The starting design is an antibody Fv modelled against a Sel1 repeat family protein from Sphingomonadales. Its heavy chain (HC) and light chain (LC) are each numbered sequentially, and residues without a chain label belong to the target.

Target: MNPAKAEALYLRALKIREDRRGGLWLPIMWHLALRRHADAMIELADWLSHDNRLDAFGRCADAFSAAGLYRRAFRAGDARAAQHLAMSCFNRNDMAGYRHWLKLGAKAGDPEAVTELSYFETRLPHGAARAIGRARPRQKRDWV

Starting design: VH: EVQLQQSGAELVKPGASVKLSCTASGFTFTNSNIHWVKQRPEQGLEWIGRINPYNGNTKYDPKFQGKATITADTSSNTAYLQLSSLTSEDTAVYYCARGKSLSYWGQGTTLTVSS VL: DIVLTQSQKFMSTSVGDRVSVTCKASQNVRRRLAWYQQKPGQSPKALIYSGVLRYSGVPDRFTGSGSGTDFTLTISNVQSEDLAEYFCQQSNSTPYTFGGGTKLEIK

This is the structural model for those sequences.
Amino acid sequence: MNPAKAEALYLRALKIREDRRGGLWLPIMWHLALRRHADAMIELADWLSHDNRLDAFGRCADAFSAAGLYRRAFRAGDARAAQHLAMSCFNRNDMAGYRHWLKLGAKAGDPEAVTELSYFETRLPHGAARAIGRARPRQKRDWV
Amino acid sequence: EVQLQQSGAELVKPGASVKLSCTASGFTFTNSNIHWVKQRPEQGLEWIGRINPYNGNTKYDPKFQGKATITADTSSNTAYLQLSSLTSEDTAVYYCARGKSLSYWGQGTTLTVSS
Amino acid sequence: DIVLTQSQKFMSTSVGDRVSVTCKASQNVRRRLAWYQQKPGQSPKALIYSGVLRYSGVPDRFTGSGSGTDFTLTISNVQSEDLAEYFCQQSNSTPYTFGGGTKLEIK
Repeated sequence: MNPAKAEALYLRALKIREDRRGGLWLPIMWHLALRRHADAMIELADWLSHDNRLDAFGRCADAFSAAGLYRRAFRAGDARAAQHLAMSCFNRNDMAGYRHWLKLGAKAGDPEAVTELSYFETRLPHGAARAIGRARPRQKRDWV
Repeated sequence: EVQLQQSGAELVKPGASVKLSCTASGFTFTNSNIHWVKQRPEQGLEWIGRINPYNGNTKYDPKFQGKATITADTSSNTAYLQLSSLTSEDTAVYYCARGKSLSYWGQGTTLTVSS
Repeated sequence: DIVLTQSQKFMSTSVGDRVSVTCKASQNVRRRLAWYQQKPGQSPKALIYSGVLRYSGVPDRFTGSGSGTDFTLTISNVQSEDLAEYFCQQSNSTPYTFGGGTKLEIK
């Protein structure tokens, strides 16, 4: 699908949803998300998770879950998608995972992630910050 | 019909705290973020933060960290903004707004901090 | 923070004219930009979301355009009731930020 046609479909889906004209916006968003449209992935992930609701977030390995969609959006170039994954970790008290996703977002060019990472590290008690900083990402297997 | 009804004007002394309210109707309260925005004539509009009423998750502008506390009560469909250690710089109109794009705004609450 | 600059603080026009209010973002906000109208003594009213989409009930004479860093709100066939201040707002990055506003006067 060419980029201009994809953007036209995306805007149409947003309008349908905002006007509450029924559910035809969902098939359009899924069509785009399955074709690596990053903004569509974010919109679906937001909707599925009710804006980062923990019990509706799912797992990254599930491509149809909010977590899977955020991860795919991040890999498609939306650096800000890493913040959603970080917040999911924060909400489940996985502070090493929180720090991990903020670092990835910052490396990918998200200035908010840089600020949040710095703020997080300066607010923690010394011992707690050190422990989180030593956690390896793979030690947090199955985190979303 | 979506409505956000805000509490009435407040006149408070410096150093005090105040809690402003925003009561929602016409939509499922737990399905939308509620935002708070400060407006002063010379400083324009400033986003304070938001809450997800379903899980209580908040996000704040760092400038308001420690000054503002946003909470929600799902039993009354009401979001709250608490402002602490009030100074004259907190004199403003405060709005609540709903949704990802702040699509609906309350009528505003005027807060005056005066000795 | 993403800075939104509305370079014109004041604009004056006449009924029936076309005016354009500009908003420049300090970094790419994609399509996550909205426009608001605030009449004296009232709360802001949402006009445009996602850079280009009108909310239901907003007259067709209000048109949003642009993406990325350069955005424009165009008001065609200006009416006397369009006397207001117009703000852009980005929701790409927290903290969300607003433009400084453009006051439109009708002669």

The LC makes much of the contact. In and around CDR-L2, LC Tyr49, LC Val52, LC Leu53 and LC Tyr55 cover a helical patch formed by Leu11, Leu14 and Glu18. Three CDR-L1 arginines pair with Glu7, Asp39 and Asp78, while HC Lys59 and HC Lys100 reach other acidic residues. All structures here are predicted, and the binding outcomes are computed from them, not measured.

The first trial puts aspartate in place of HC Asn55, aspartate in place of LC Tyr49 and methionine in place of LC Leu53. Predicted affinity is far lower, and no reliable pose emerges. LC Tyr49 originally lies against Leu14 and Glu18, so aspartate could both remove packing and repel the glutamate, but the three changes cannot be judged separately.

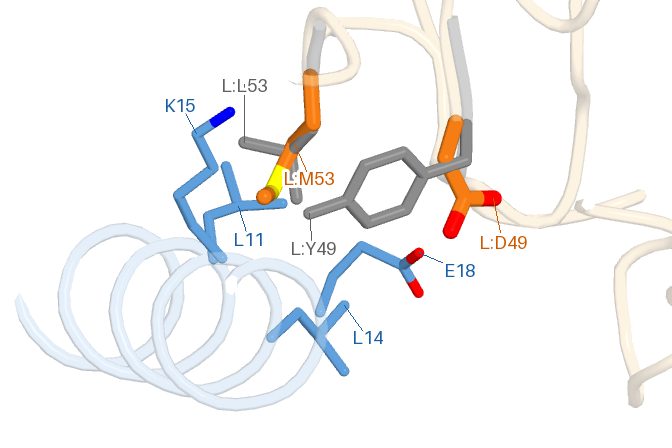
Aspartate in place of LC Tyr49 and methionine in place of LC Leu53 are overlaid on the earlier pose, with old side chains gray, new ones orange, and target Leu11, Leu14, Lys15 and Glu18 blue. Dashes in these pictures mark polar contacts in a single prediction; the discussion ignores those that don't recur across predictions.

With phenylalanine in place of LC Tyr49, predicted affinity is about the same, and tyrosine stays. The ring at this framework position still meets Leu14 and Glu18, suggesting that the hydroxyl adds little. Two CDR-L1 salt bridges disappear without an evident net cost.

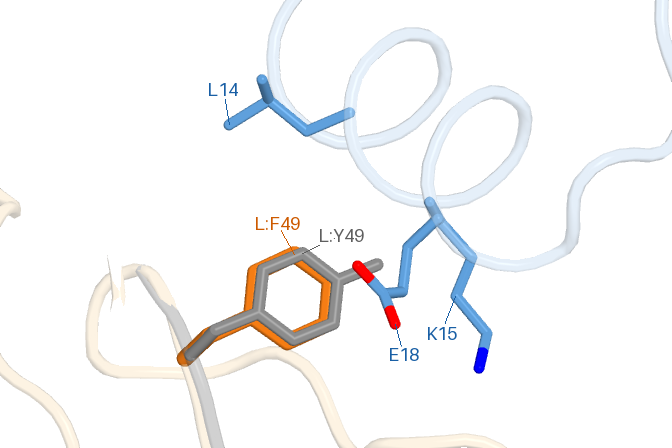
Phenylalanine in place of LC Tyr49 is shown with target Leu14, Lys15 and Glu18.

Aspartate in place of HC Asn55, now alone, is predicted to stabilize the complex and is carried forward. The asparagine in CDR-H2 only grazes Arg53, whereas aspartate rests against it and forms a salt bridge. Charge pairing is the likely benefit, although the pose also shifts and other contacts are exchanged.

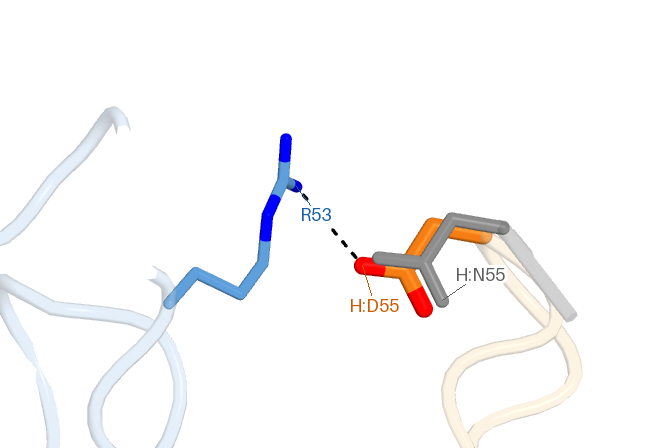
Aspartate in place of HC Asn55 appears beside target Arg53, with the old binder overlaid on the new pose.

Next comes phenylalanine in place of LC Leu53, which is predicted to bind far more weakly than the best design so far. Leucine sits against Leu11. A rigid benzene ring may fit poorly there, but the pose is too uncertain to show why.

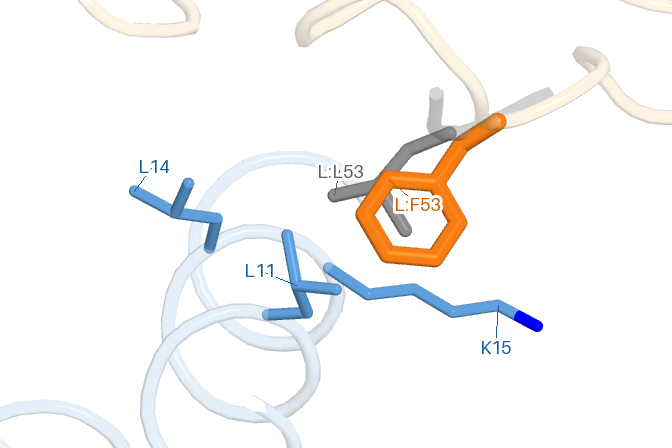
Phenylalanine in place of LC Leu53 is shown with target Leu11, Leu14 and Lys15.

Isoleucine in place of LC Leu53 gives lower predicted affinity and is dropped. It keeps the Leu11 contact and adds Leu14, so the contacts do not explain the loss. Touching more residues need not mean fitting better.

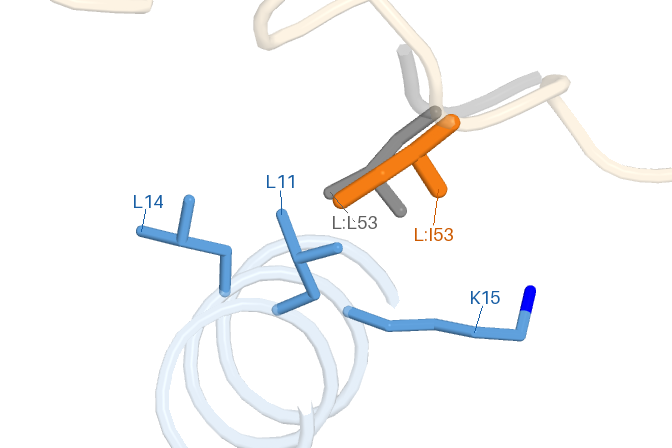
Isoleucine in place of LC Leu53 appears with target Leu11, Leu14 and Lys15.

The next trial combines glutamate in place of LC Arg31, tryptophan in place of LC Tyr55 and proline in place of LC Ser91. Together they are predicted to destabilize the complex greatly, and none is kept. Beforehand, LC Arg31 pairs with Glu7 and leans on Tyr10, LC Tyr55 meets Glu18, and LC Ser91 has no consistent partner. Reversing the charge beside Glu7 is a plausible cause, but with three changes and no dependable pose, added bulk or a constrained CDR-L3 could also contribute.

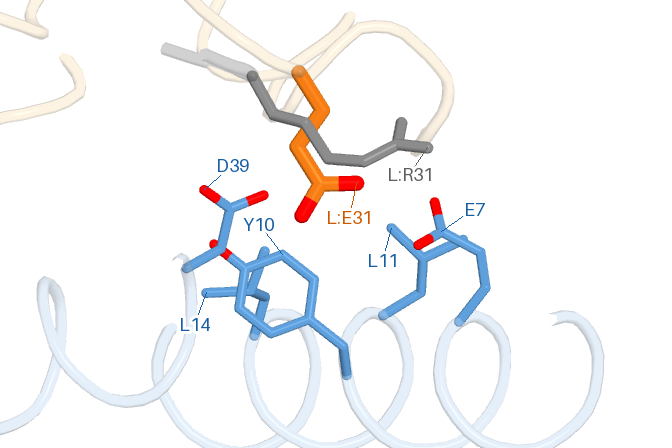
Glutamate in place of LC Arg31 is overlaid on the earlier pose near target Glu7, Tyr10 and Leu11.

With aspartate in place of HC Ser32, the design is predicted to bind more tightly and becomes the best design so far. This CDR-H1 serine has no lasting target contact, while aspartate forms a salt bridge with Arg20. The gain probably comes from giving that arginine an oppositely charged partner.

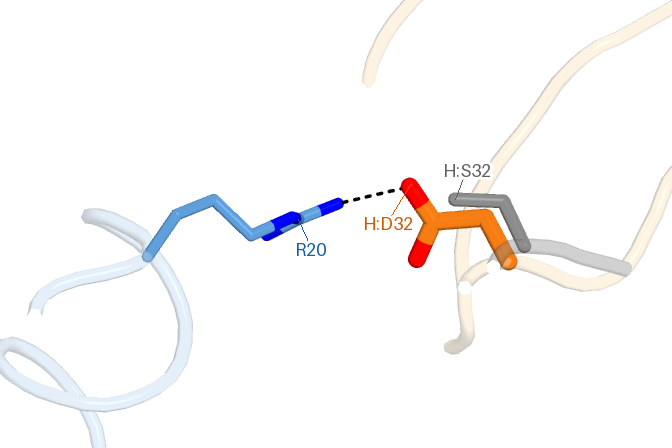
Aspartate in place of HC Ser32 is shown with target Arg20.

Lysine in place of LC Ser56 leaves predicted affinity essentially unchanged and is not adopted. Neither side chain engages the target consistently from this CDR-L2 position, so the added charge appears to go unused.

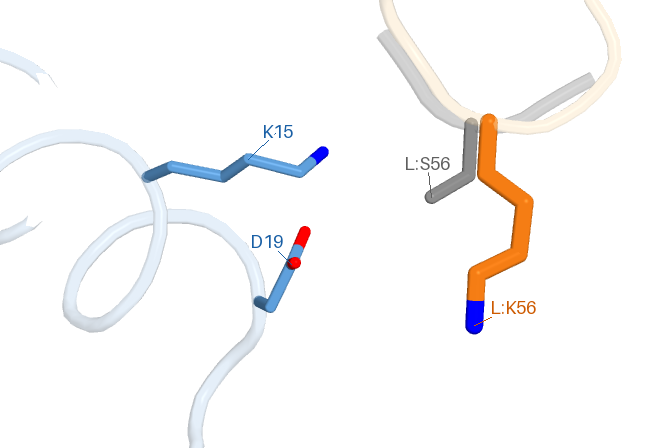
Lysine in place of LC Ser56 appears with target Lys15 and Asp19.

Another trial brings glycine in place of HC Ser103, tyrosine in place of LC Gln27 and tryptophan in place of LC Leu53. Predicted affinity is higher, and all three are carried forward. In CDR-H3, glycine gives up only faint contacts with Glu18 and Arg20. In CDR-L1, glutamine hydrogen-bonds to Arg80 and Glu112, whereas tyrosine lies against Arg80 and Pro111 and bonds to the Arg80 backbone. Tryptophan retains leucine's contact with Leu11, reaches Lys15 and adds a hydrogen bond to the Leu11 backbone. The pose shifts too, restoring a salt bridge between LC Arg30 and Asp39. This trial alone cannot divide the credit.

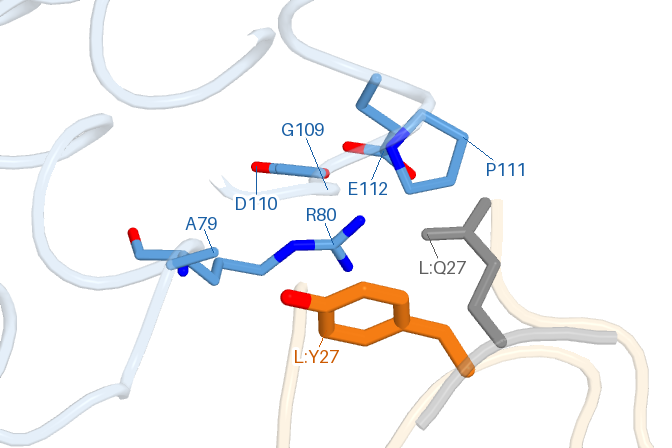
Tyrosine in place of LC Gln27 is shown with target Arg80, Pro111 and Glu112.

Histidine in place of LC Arg31 is predicted to bind far more weakly, so arginine stays. Contacts with Tyr10 and Leu11 survive in a shifted pose, but the Glu7 salt bridge becomes a hydrogen bond. Histidine is shorter and mostly neutral, suggesting that charge and reach matter here.

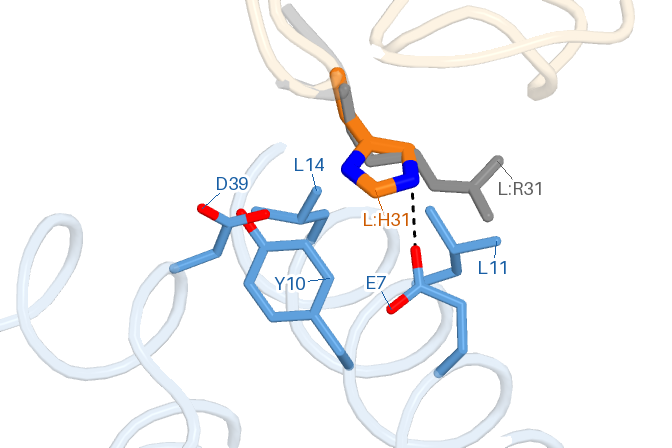
Histidine in place of LC Arg31 appears with target Glu7, Tyr10 and Leu11.

Glycine in place of HC Asn52, phenylalanine in place of HC Tyr104 and glutamate in place of LC Tyr27 are tried together. Predicted affinity is far lower, with no trustworthy pose, and the set is discarded. Of the original residues, only LC Tyr27 steadily touches the target. Losing its ring against Arg80 and Pro111 may be responsible, though the HC changes could alter loop shape.

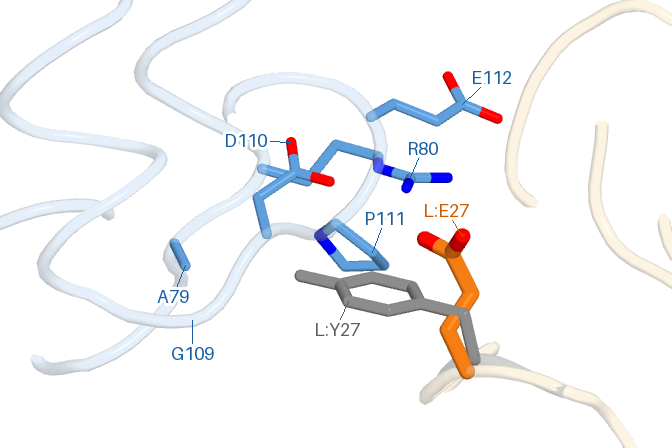
Glutamate in place of LC Tyr27 is overlaid on the earlier pose near target Arg80, Pro111 and Glu112.

Histidine in place of HC Arg50, glutamate in place of HC Arg98 and leucine in place of HC Ser101 are jointly predicted to destabilize the complex and are not kept. Histidine loses arginine's salt bridge with Asp51, glutamate gains one with Arg20, and leucine, like serine, merely brushes Glu18. The lost pair may be worth more than the new one, but no change is isolated.

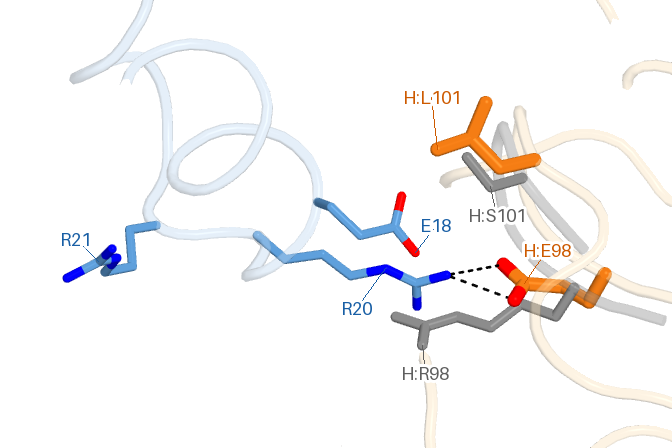
Glutamate in place of HC Arg98 and leucine in place of HC Ser101 are shown with target Glu18, Arg20 and Arg21.

With tyrosine in place of LC Arg31, predicted affinity is far lower than for the best design so far. The pose moves, and tyrosine touches Glu7, Tyr10 and Leu11 as arginine does, but offers Glu7 a hydrogen bond instead of a salt bridge. As with histidine, packing apparently cannot replace the positive charge.

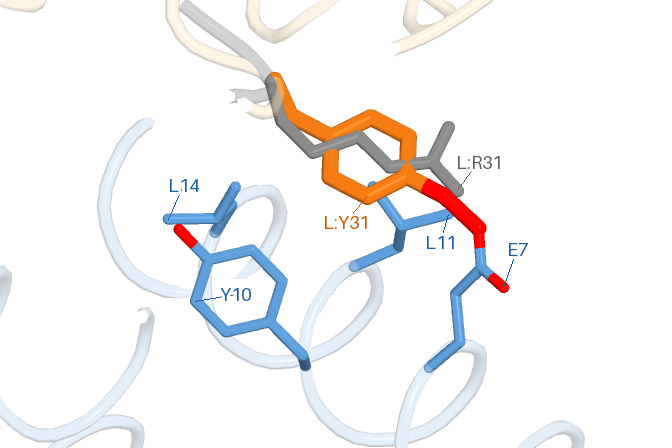
Tyrosine in place of LC Arg31 appears with target Glu7, Tyr10, Leu11 and Leu14.

Leucine in place of LC Trp53, a return to the starting residue, is predicted to bind far more weakly, so tryptophan stays. Leucine touches Leu11 and Leu14 in a shifted pose but lacks the Lys15 contact and the backbone hydrogen bond. Since phenylalanine fares badly in an earlier design, tryptophan's advantage probably lies in its particular shape and hydrogen bonding, beyond simply being aromatic.

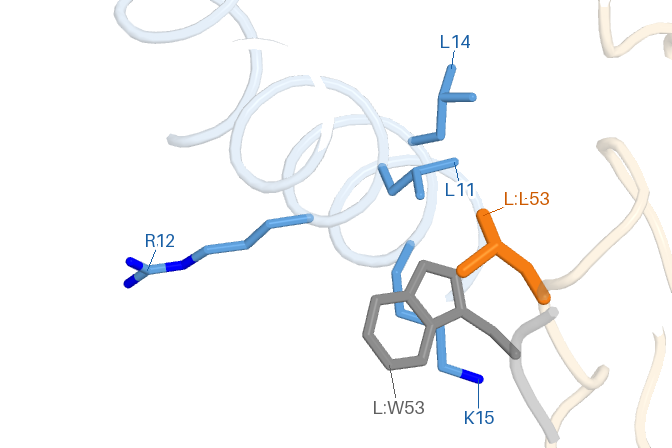
Leucine in place of LC Trp53 is shown with target Leu11, Arg12, Leu14 and Lys15.

Glutamine in place of LC Tyr27, also a return to the starting residue, is predicted to destabilize the complex severely and is rejected. No reliable pose remains. This single change shows that the modelled interface depends on the tyrosine, plausibly through its fit against Arg80 and Pro111 and its backbone hydrogen bond.

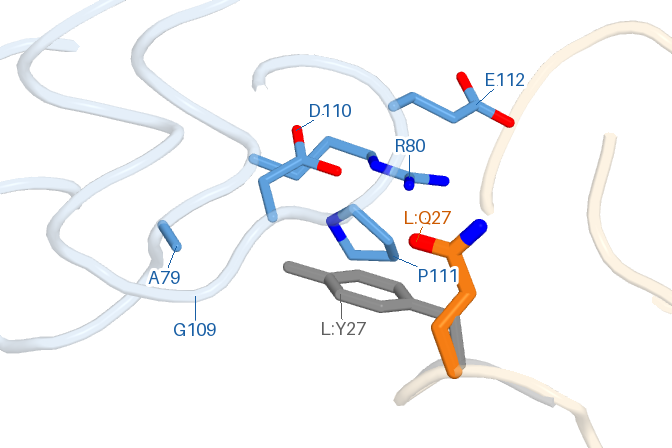
Glutamine in place of LC Tyr27 is overlaid on the earlier pose near target Arg80, Pro111 and Glu112.

The best design overall carries HC Asp32, HC Asp55, HC Gly103, LC Tyr27 and LC Trp53. Its interface is modelled with confidence, and its predicted affinity is far higher than that of the starting design.

Final design: VH: EVQLQQSGAELVKPGASVKLSCTASGFTFTNDNIHWVKQRPEQGLEWIGRINPYDGNTKYDPKFQGKATITADTSSNTAYLQLSSLTSEDTAVYYCARGKSLGYWGQGTTLTVSS VL: DIVLTQSQKFMSTSVGDRVSVTCKASYNVRRRLAWYQQKPGQSPKALIYSGVWRYSGVPDRFTGSGSGTDFTLTISNVQSEDLAEYFCQQSNSTPYTFGGGTKLEIK

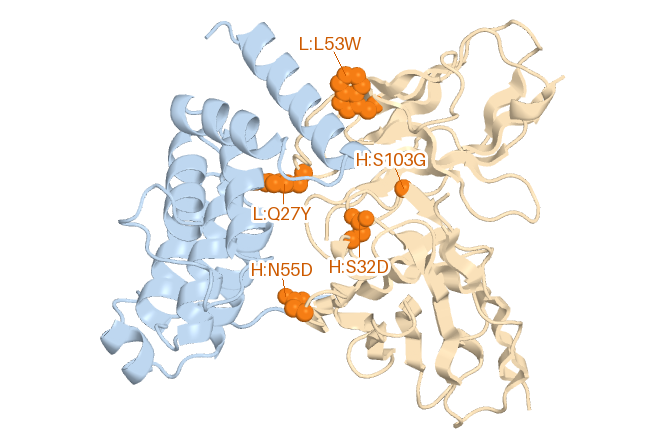
The final complex shows the target in pale blue and the binder in pale orange, with side chains that differ from the start as orange spheres.

Against this target, the predictions favor an interface carried mainly by the LC. The clearest preferences are LC Arg31 for a positive charge at Glu7, LC Trp53 against Leu11 and Lys15, and LC Tyr27 against Arg80 and Pro111. Both aromatic residues combine packing with a hydrogen bond to the target backbone. Around them, LC Arg30 pairs with Asp39 and Asp78, LC Arg32 pairs with Glu43 and Asp46, and LC Tyr49 and LC Tyr55 cover Glu18.

On the HC, the predictions favor complementary charges: HC Asp55 for Arg53, probably HC Arg50 for Asp51, and HC Asp32, although its bridge to Arg20 is not among the final model's contacts. The contribution of HC Gly103 remains unknown. The predictions argue against removing the charge of LC Arg31, replacing LC Tyr27 with glutamine, or relying on a smaller, purely hydrophobic side chain at LC position 53.